Scientist: The target is a thioesterase domain-containing protein from Devosiaceae, possibly one domain of a longer chain: MTMPAIPFLDYCRIERVETPGEKPRFEVDAVAPLTNSRDAAHGGLLMTLLDVTMGQAVLAETEGATSFATMEMNVSFLRPGHGRVAATATVLRTGRSVAFVESEVRDQAGVLVAKASGLFKPIF
The starting binder is a nanobody of 124 residues, numbered straight along the chain: QVQLVESGGGLVQAGGSLRLSCAASGRTEWVRAMGWFRQAPGKEREFVAAIRLSDGNTYYADSVKGRFTISRDNAKNTVYLQMNSLKPEDTAVYYCAASQRYRGLPLAEEYAYWGQGTQVTVSS

Structure prediction before any mutation:
Amino acid sequence: MTMPAIPFLDYCRIERVETPGEKPRFEVDAVAPLTNSRDAAHGGLLMTLLDVTMGQAVLAETEGATSFATMEMNVSFLRPGHGRVAATATVLRTGRSVAFVESEVRDQAGVLVAKASGLFKPIF
Amino acid sequence: QVQLVESGGGLVQAGGSLRLSCAASGRTEWVRAMGWFRQAPGKEREFVAAIRLSDGNTYYADSVKGRFTISRDNAKNTVYLQMNSLKPEDTAVYYCAASQRYRGLPLAEEYAYWGQGTQVTVSS
């Protein structure tokens, strides 16, 4: 059996769901064992979803970049995440040294579960 | 981007066998499932078989169960379709497809990447 290419994201069953060419969008089901003690998405799960989504947005928007590194991320947890949740990201500014990115997680009803801002280093 | 290249199609007599291959390249770390679909002249494209890469679980259309086997090379991003006991009604262009999702494997709309197809012709 072949090991998944991204073990932690495969363990979480995080899915990339946008069509090619569209803004990155990632989804996950907030089910055990990925929940906190109140049966909602663990804050770490939400941070993982936000981080991967912002990073992929940097890669998509920064011409010539081949990878990225997370420098900083600030997250506000606004409401419990139940069921299937999705993250999208918006690159506010990018260049050769740093990218400024925002991201949010919403549930299927459109409720804002979490939002983040981050600084990412594009790698060329 | 994921590129898919099919091979192994051809002309075979009824009762014979063929093995199709599909090699995936590019950004394959987000691929969660791979599958085969087929389209005969004048018909809609139909699901044939799929494999979920995380656990190796396989799925088959009723029309091919017991005759076709989907498998994956453990060391590479290649999937195979072993087609045994071929019938004239198996004649079609066979397409390899890749999905970024863990679910909906029989549904063509869940597959973001498609190969160009390989012709299989089964003579009576």
């Amino acid at each position: 059996m072949t090991m998944p290419a991204i073990p932690f994201l495969d363990y979480c069953r995080i899915e990339r769901v946008e069509t090619p060419g569209e803004k990155p969008r990632f989804e996950v089901d907030a089910v055990a064992p990925l929940t906190n003690s109140r049966d909602a998405a663990h804050g770490g799960l939400l941070m993982t979803l936000l981080d991967v989504t912002m990073g992929q947005a940097v890669l998509a928007e920064t011409e010539g970049a081949t990878s990225f590194a997370t420098m900083e991320m600030n997250v506000s947890f606004l409401r419990p995440g139940h069921g299937r949740v999705a993250a999208t990201a918006t690159v506010l500014r990018t260049g050769r040294s740093v990218a400024f990115v925002e991201s949010e997680v919403r549930d299927q009803a459109g409720v804002l579960v979490a939002k983040a801002s981050g600084l990412f280093k594009p790698i060329f | 981007q994921v590129q898919l290249v099919e091979s192994g199609g051809g002309l075979v007599q009824a009762g014979g066998s063929l093995r199709l291959s599909c090699a995936a390249s590019g950004r394959t770390e987000w691929v969660r499932a791979m599958g085969w679909f087929r389209q005969a002249p004048g018909k809609e494209r139909e699901f044939v078989a799929a494999i979920r890469l995380s656990d190796g679980n396989t799925y088959y259309a009723d029309s091919v169960k017991g005759r076709f086997t989907i498998s994956r090379d453990n060391a590479k991003n290649t999937v195979y379709l072993q087609m045994n006991s071929l019938k004239p009604e198996d004649t079609a262009v066979y397409y390899c497809a890749a999905s970024q999702r863990y679910r909906g494997l029989p549904l063509a709309e869940e597959y973001a990447y498609w190969g160009q197809g390989t012709q299989v012709t089964v003579s009576s």
Where does it sit?

Colleague: On a surface built from a helix (Leu9, Asp10, Tyr11), the loop after it (Arg13, Ile14) and a strand (Glu15, Arg16, Glu18), with Phe26, Val52, Gln56 and Arg84 nearby. It mixes a greasy patch with both charges. The binder's Trp30, in CDR1, covers the greasy part, while Arg101 and Tyr102, in CDR3, lie along the strand. All of this, poses and binding outcomes alike, comes from a model; nothing here is measured. The starting design is the first incumbent.

Scientist: Identify the impact of phenylalanine in place of Arg101 together with asparagine in place of Tyr102 on binding strength.

Colleague: Predicted binding strength falls sharply, so the incumbent stays. Arg101 lies against the target's Glu15 and Val17, and Tyr102 hydrogen-bonds to Asp10 and rests on Arg13 and Glu15. The model can't place the new candidate reliably, so its contacts can't be read. One likely factor is that Phe101 has no charge to offer Glu15, but the two mutations can't be separated.

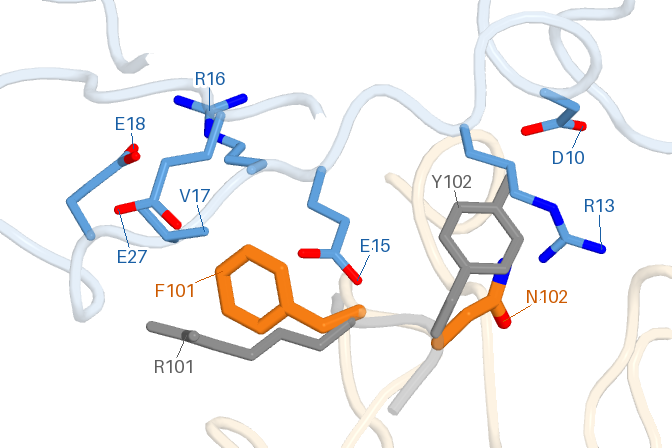
Phenylalanine in place of Arg101 and asparagine in place of Tyr102, laid onto the earlier pose near Asp10, Arg13 and Glu15, with old side chains gray, new ones orange and target residues blue. The close-ups each come from a single predicted structure, whose polar contacts are dashed; only those that persist from model to model count as bonds in the text.

Scientist: Does glutamine in place of Ser54, with glutamine in place of Arg103, hurt binding?

Colleague: No, predicted binding improves, and both mutations carry forward in the new incumbent. Ser54, in CDR2, has no steady contact. Gln54's side chain hydrogen-bonds to Arg13 and to the backbone of Asp10. In CDR3, Arg103 sits near the target's Arg84, like charge beside like; neutral Gln103 only grazes Arg13 and Glu15. Removing that repulsion may help, as may Gln54's new bonds, but the pair shares the credit. There is a cost: Trp30 loses Ile6 and Val52, and Arg32 loses its salt bridge with Asp10.

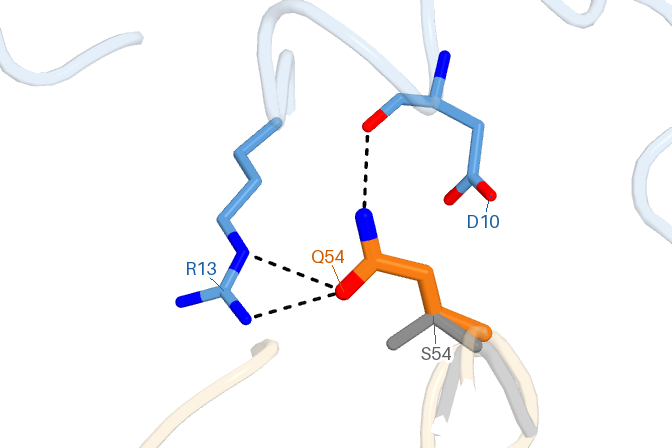
Glutamine in place of Ser54, beside the target's Asp10 and Arg13.

Scientist: What happens to binding when the binder carries glutamate in place of Leu53?

Colleague: Binding probably deteriorates, and by a lot; the incumbent holds. Leu53, in CDR2, rests against the target's Met1. With Glu53 the model loses its grip on the pose. This mutation is alone, so the predicted loss belongs to it, plausibly because a charge replaces a greasy side chain beside a greasy residue.

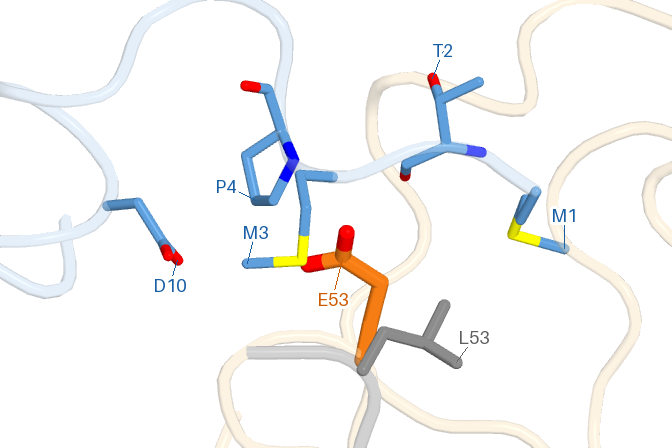
Glutamate in place of Leu53, laid onto the earlier pose near Met1, Met3 and Asp10.

Scientist: Can I order tryptophan in place of Leu53 plus lysine in place of Arg101 without worrying about losing binding?

Colleague: No, predicted binding likely drops a long way, and the incumbent is unchanged. Arg101 now forms salt bridges with Glu15 and Glu27. Lysine keeps the positive charge and tryptophan stays greasy, yet no dependable pose comes back. The contacts don't explain why, or which mutation is to blame.

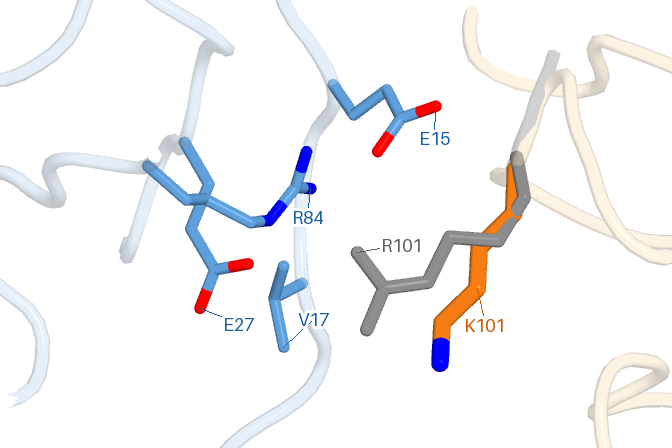
Lysine in place of Arg101, laid onto the earlier pose near Glu15, Glu27 and Arg84.

Scientist: Identify the impact of tyrosine in place of Arg101 by itself.

Colleague: Predicted binding strength decreases greatly, so Arg101 stays. Here the position is isolated. The arginine pairs with Glu15 and Glu27, and tyrosine, being neutral, can't form those salt bridges. That probably matters, although the model offers no trustworthy pose to show what Tyr101 does instead.

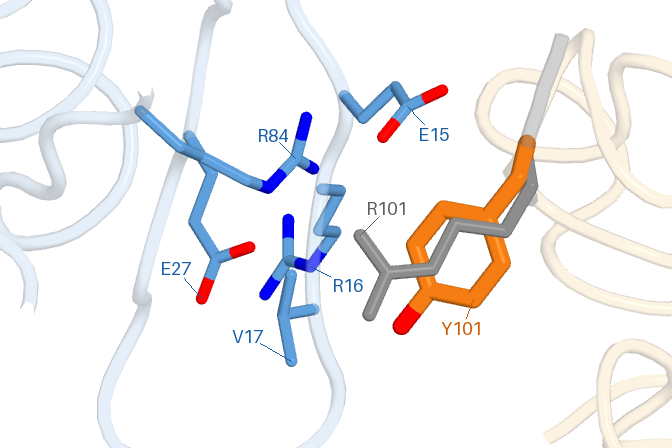
Tyrosine in place of Arg101, laid onto the earlier pose near Glu15, Glu27 and Arg84.

Scientist: Does isoleucine in place of Arg101, with aspartate in place of Tyr102, hurt binding?

Colleague: Yes, the model expects it to hurt badly, and the incumbent survives. Isoleucine gives up the positive charge facing Glu15 and Glu27. Aspartate gives up the tyrosine ring and probably adds repulsion, since Asp10 and Glu15 are also negative. The placement is unreliable, and the two effects can't be divided.

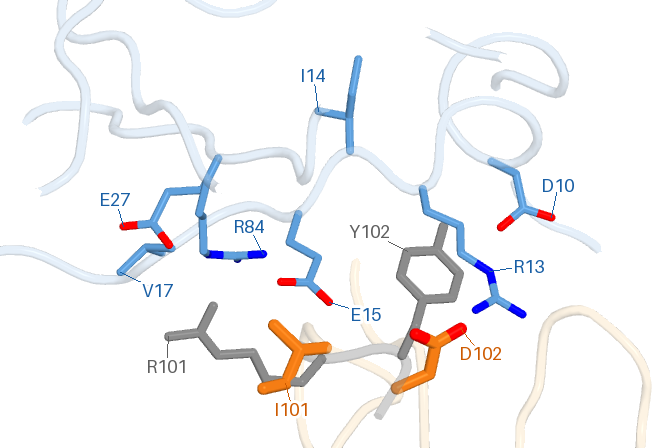
Isoleucine in place of Arg101 and aspartate in place of Tyr102, laid onto the earlier pose near Asp10, Arg13 and Glu15.

Scientist: What happens to binding with phenylalanine in place of Trp30 and serine in place of Gln54?

Colleague: Binding probably deteriorates, again by a large margin, so neither is kept. Trp30 covers Leu9, Arg16, Phe26 and Gln56. Phenylalanine is still aromatic but smaller, so it may cover less. Serine also gives up Gln54's side-chain bonds to Arg13 and the Asp10 backbone. With no firm pose, the shares stay unknown.

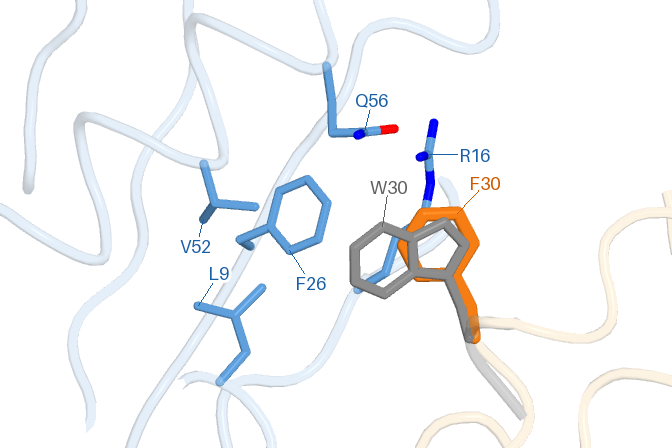
Phenylalanine in place of Trp30, laid onto the earlier pose near Leu9, Arg16, Phe26 and Val52.

Scientist: Can I order serine in place of Asp55 and lysine in place of Tyr102 without worrying?

Colleague: No, a large drop in binding is predicted, and the incumbent stands. Asp55, in CDR2, only brushes Arg13, whereas Tyr102 touches Asp10, Arg13 and Glu15. Lysine has no ring and brings a positive charge close to Arg13, which may be unfavorable. The pose is uncertain and the mutations arrive together, so that's only a suspicion.

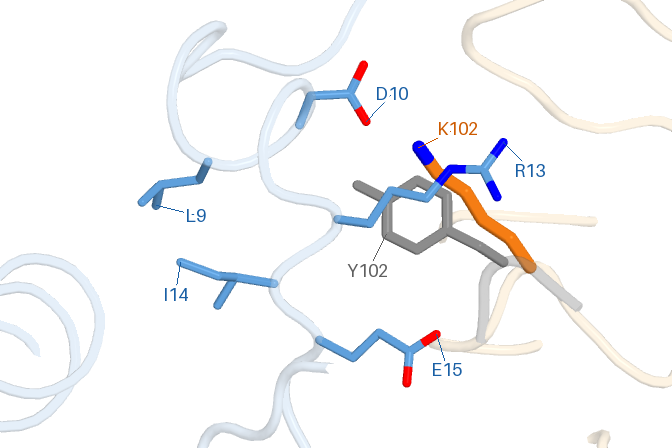
Lysine in place of Tyr102, laid onto the earlier pose near Asp10, Arg13 and Glu15.

Scientist: Identify the impact of aspartate in place of Arg32 combined with arginine in place of Tyr102.

Colleague: Predicted binding strength decreases strongly; the incumbent remains. Arg32, in CDR1, makes only light contact with Asp10 and Ile14 at this stage. Aspartate there would put a negative charge near negative Asp10, a likely penalty. Arginine at 102 also removes the tyrosine ring. The model settles on no clear pose, so neither can be singled out.

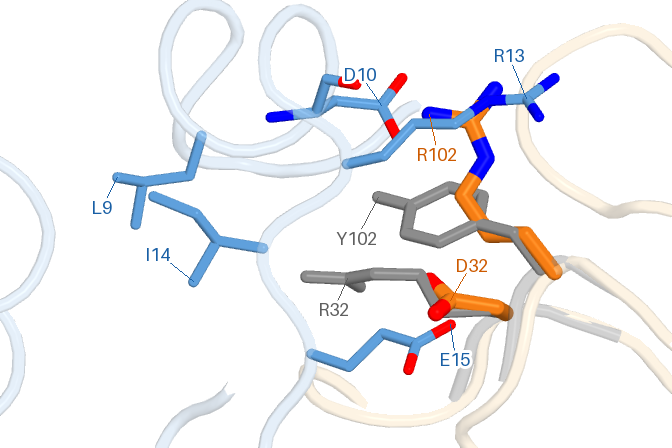
Aspartate in place of Arg32 and arginine in place of Tyr102, laid onto the earlier pose near Asp10, Arg13 and Glu15.

Scientist: Does lysine in place of both Arg32 and Arg52 hurt binding?

Colleague: Yes, severely, according to the prediction, and both arginines stay. Arg32 lies near Asp10, and Arg52, in CDR2, sits close to Arg13 despite the matching charge. Lysine preserves the charge at both positions, so charge alone doesn't account for the result. The contacts leave it unexplained, and the pose is not dependable.

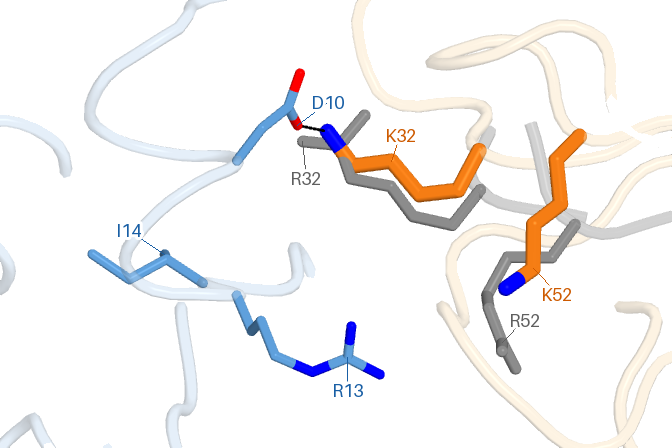
Lysine in place of Arg32 and of Arg52, near Asp10, Arg13 and Ile14.

Scientist: What happens to binding when asparagine replaces Gln100?

Colleague: Binding probably improves, and Asn100 joins the incumbent. Gln100, in CDR3, hydrogen-bonds to Glu18 and lies against it. Asn100's side chain bonds to the backbone of Arg16 instead. It is the only mutation, so the predicted gain is its own. The shorter side chain may let the binder settle better: Trp30 regains Ile6, Arg32 regains its salt bridge with Asp10, and Glu29 reaches Pro4.

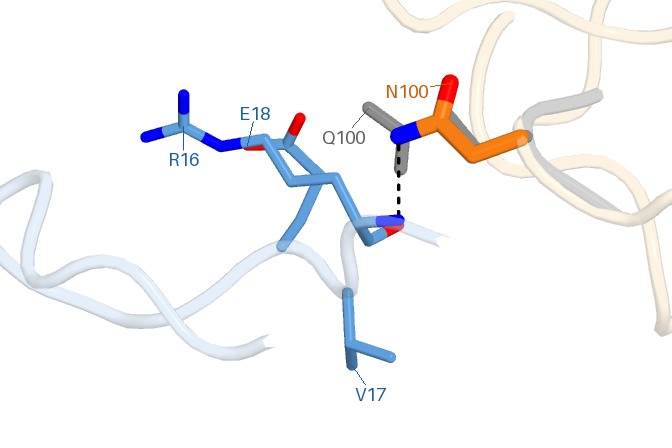
Asparagine in place of Gln100, near Arg16, Val17 and Glu18.

Scientist: Can I order asparagine in place of Arg32 and phenylalanine in place of Tyr102 without losing binding?

Colleague: No, predicted binding likely falls far, and the incumbent is untouched. This candidate does get a readable pose, but a different one. Asn32 hydrogen-bonds to Arg13 and the Asp10 backbone, replacing Arg32's salt bridge with Asp10. Phe102 still touches Arg13 but loses its contact with Glu15. Phenylalanine lacks tyrosine's hydroxyl and asparagine lacks a charge; either could contribute.

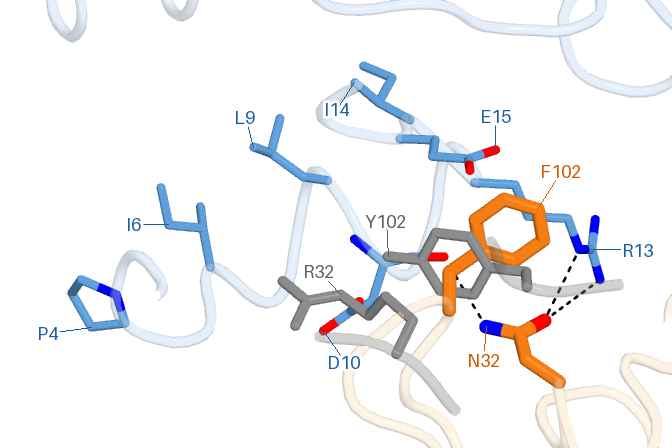
Asparagine in place of Arg32 and phenylalanine in place of Tyr102, near Asp10, Arg13 and Glu15.

Scientist: Identify the impact of glutamate in place of Trp30 with tyrosine in place of Arg52.

Colleague: Predicted binding strength drops heavily, so the incumbent continues. Trp30 covers Ile6, Leu9, Arg16, Phe26 and Gln56. Glutamate is smaller and charged, probably a poor match for the greasy members of that group. Tyrosine would remove Arg52's like charge near Arg13, yet no rescue appears. The pose is unreliable and the effects stay joined.

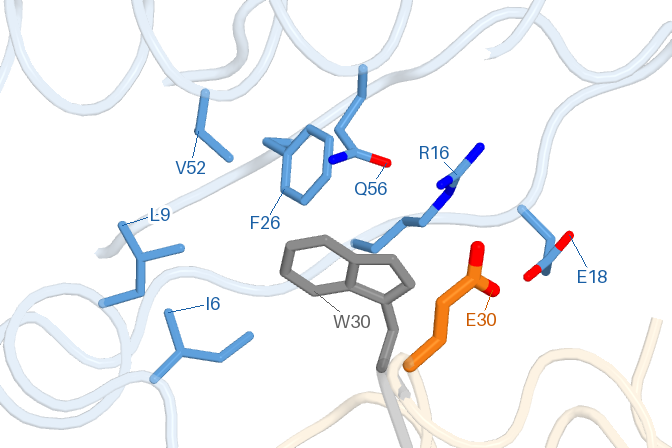
Glutamate in place of Trp30, laid onto the earlier pose near Leu9, Arg16, Phe26 and Val52.

Scientist: Does phenylalanine in place of both Leu53 and Tyr113 hurt binding?

Colleague: No, the prediction is that it helps, and both enter the incumbent. Leu53 touches Met3; Phe53 has no steady contact. Tyr113, in CDR3, hydrogen-bonds to Glu18 and lies against it, and Phe113 keeps only the second of these. Elsewhere, Gln54 now rests on Arg13 and Asn100 bonds to Glu18, but Arg27 loses a salt bridge with Glu22, Glu29 loses Pro4 and Trp30 loses Ile6. That balance doesn't clearly explain the gain, which the two mutations share.

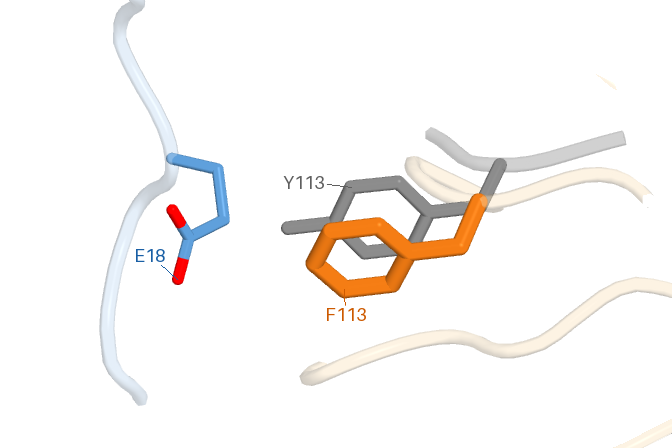
Phenylalanine in place of Tyr113, near Glu18.

Scientist: What happens to binding when arginine alone replaces Trp30?

Colleague: Binding probably deteriorates, by a wide margin, and the incumbent keeps its tryptophan. Trp30 spans Leu9, Arg16, Phe26, Val52 and Gln56. Arginine brings a positive charge to a largely greasy patch that also contains positive Arg16, a plausible reason for the loss. No convincing pose shows where Arg30 would go.

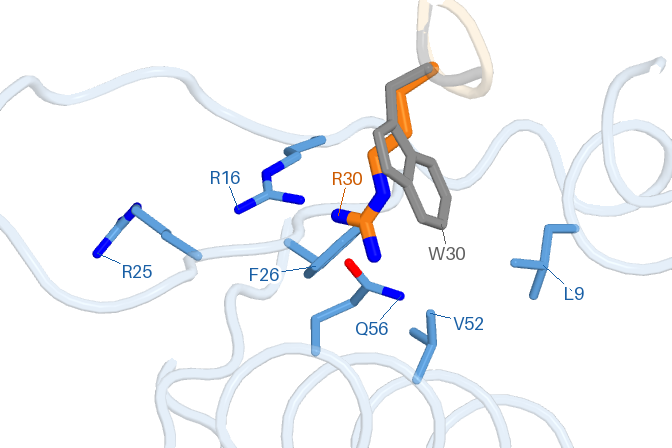
Arginine in place of Trp30, laid onto the earlier pose near Leu9, Arg16, Phe26 and Val52.

Scientist: So which design ends up best?

Colleague: The incumbent with Gln54, Gln103, Asn100, Phe53 and Phe113. It is predicted to bind far better than the start, with moderate confidence in its interface: QVQLVESGGGLVQAGGSLRLSCAASGRTEWVRAMGWFRQAPGKEREFVAAIRFQDGNTYYADSVKGRFTISRDNAKNTVYLQMNSLKPEDTAVYYCAASNRYQGLPLAEEYAFWGQGTQVTVSS

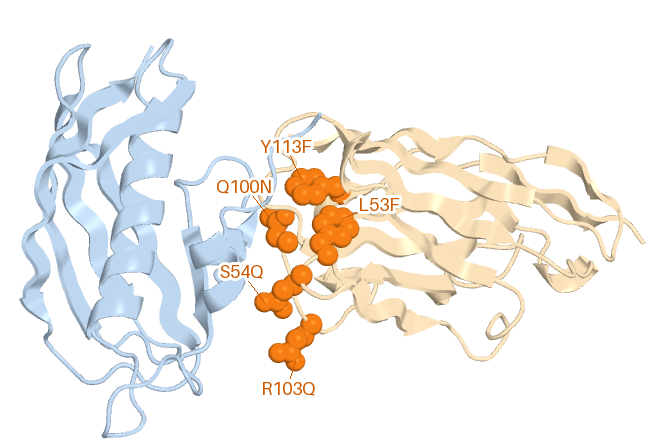
The whole final complex, with the target pale blue, the binder pale orange and the side chains that differ from the start as orange spheres.

Scientist: What does this target want from a binder?

Colleague: The predictions favor a large aromatic at 30, over Leu9, Phe26 and Val52. Tryptophan beats all three replacements, and arginine fails there on its own.

At 101 they favor arginine, facing Glu15. Tyrosine alone loses, and even lysine loses, though alongside another mutation. At 102 they favor tyrosine, among Asp10, Arg13 and Glu15. Five replacements lose, none with both ring and hydroxyl, but every one is tested in company. Arginine at 32, near Asp10, and at 52 also looks worth keeping, with the same caveat.

Short polar side chains suit the edges. Asparagine at 100 is the cleanest gain, reaching Arg16's backbone and Glu18. Glutamine at 54 engages Asp10 and Arg13, but its credit is shared with neutral Gln103, near Arg84. Phenylalanine at 113, against Glu18, is favored only together with Phe53.

As for what to avoid: glutamate at 53, a charge at 30, and the loss of positive charge at 101. And be wary of swaps that look conservative, because several of those are predicted to cost just as dearly.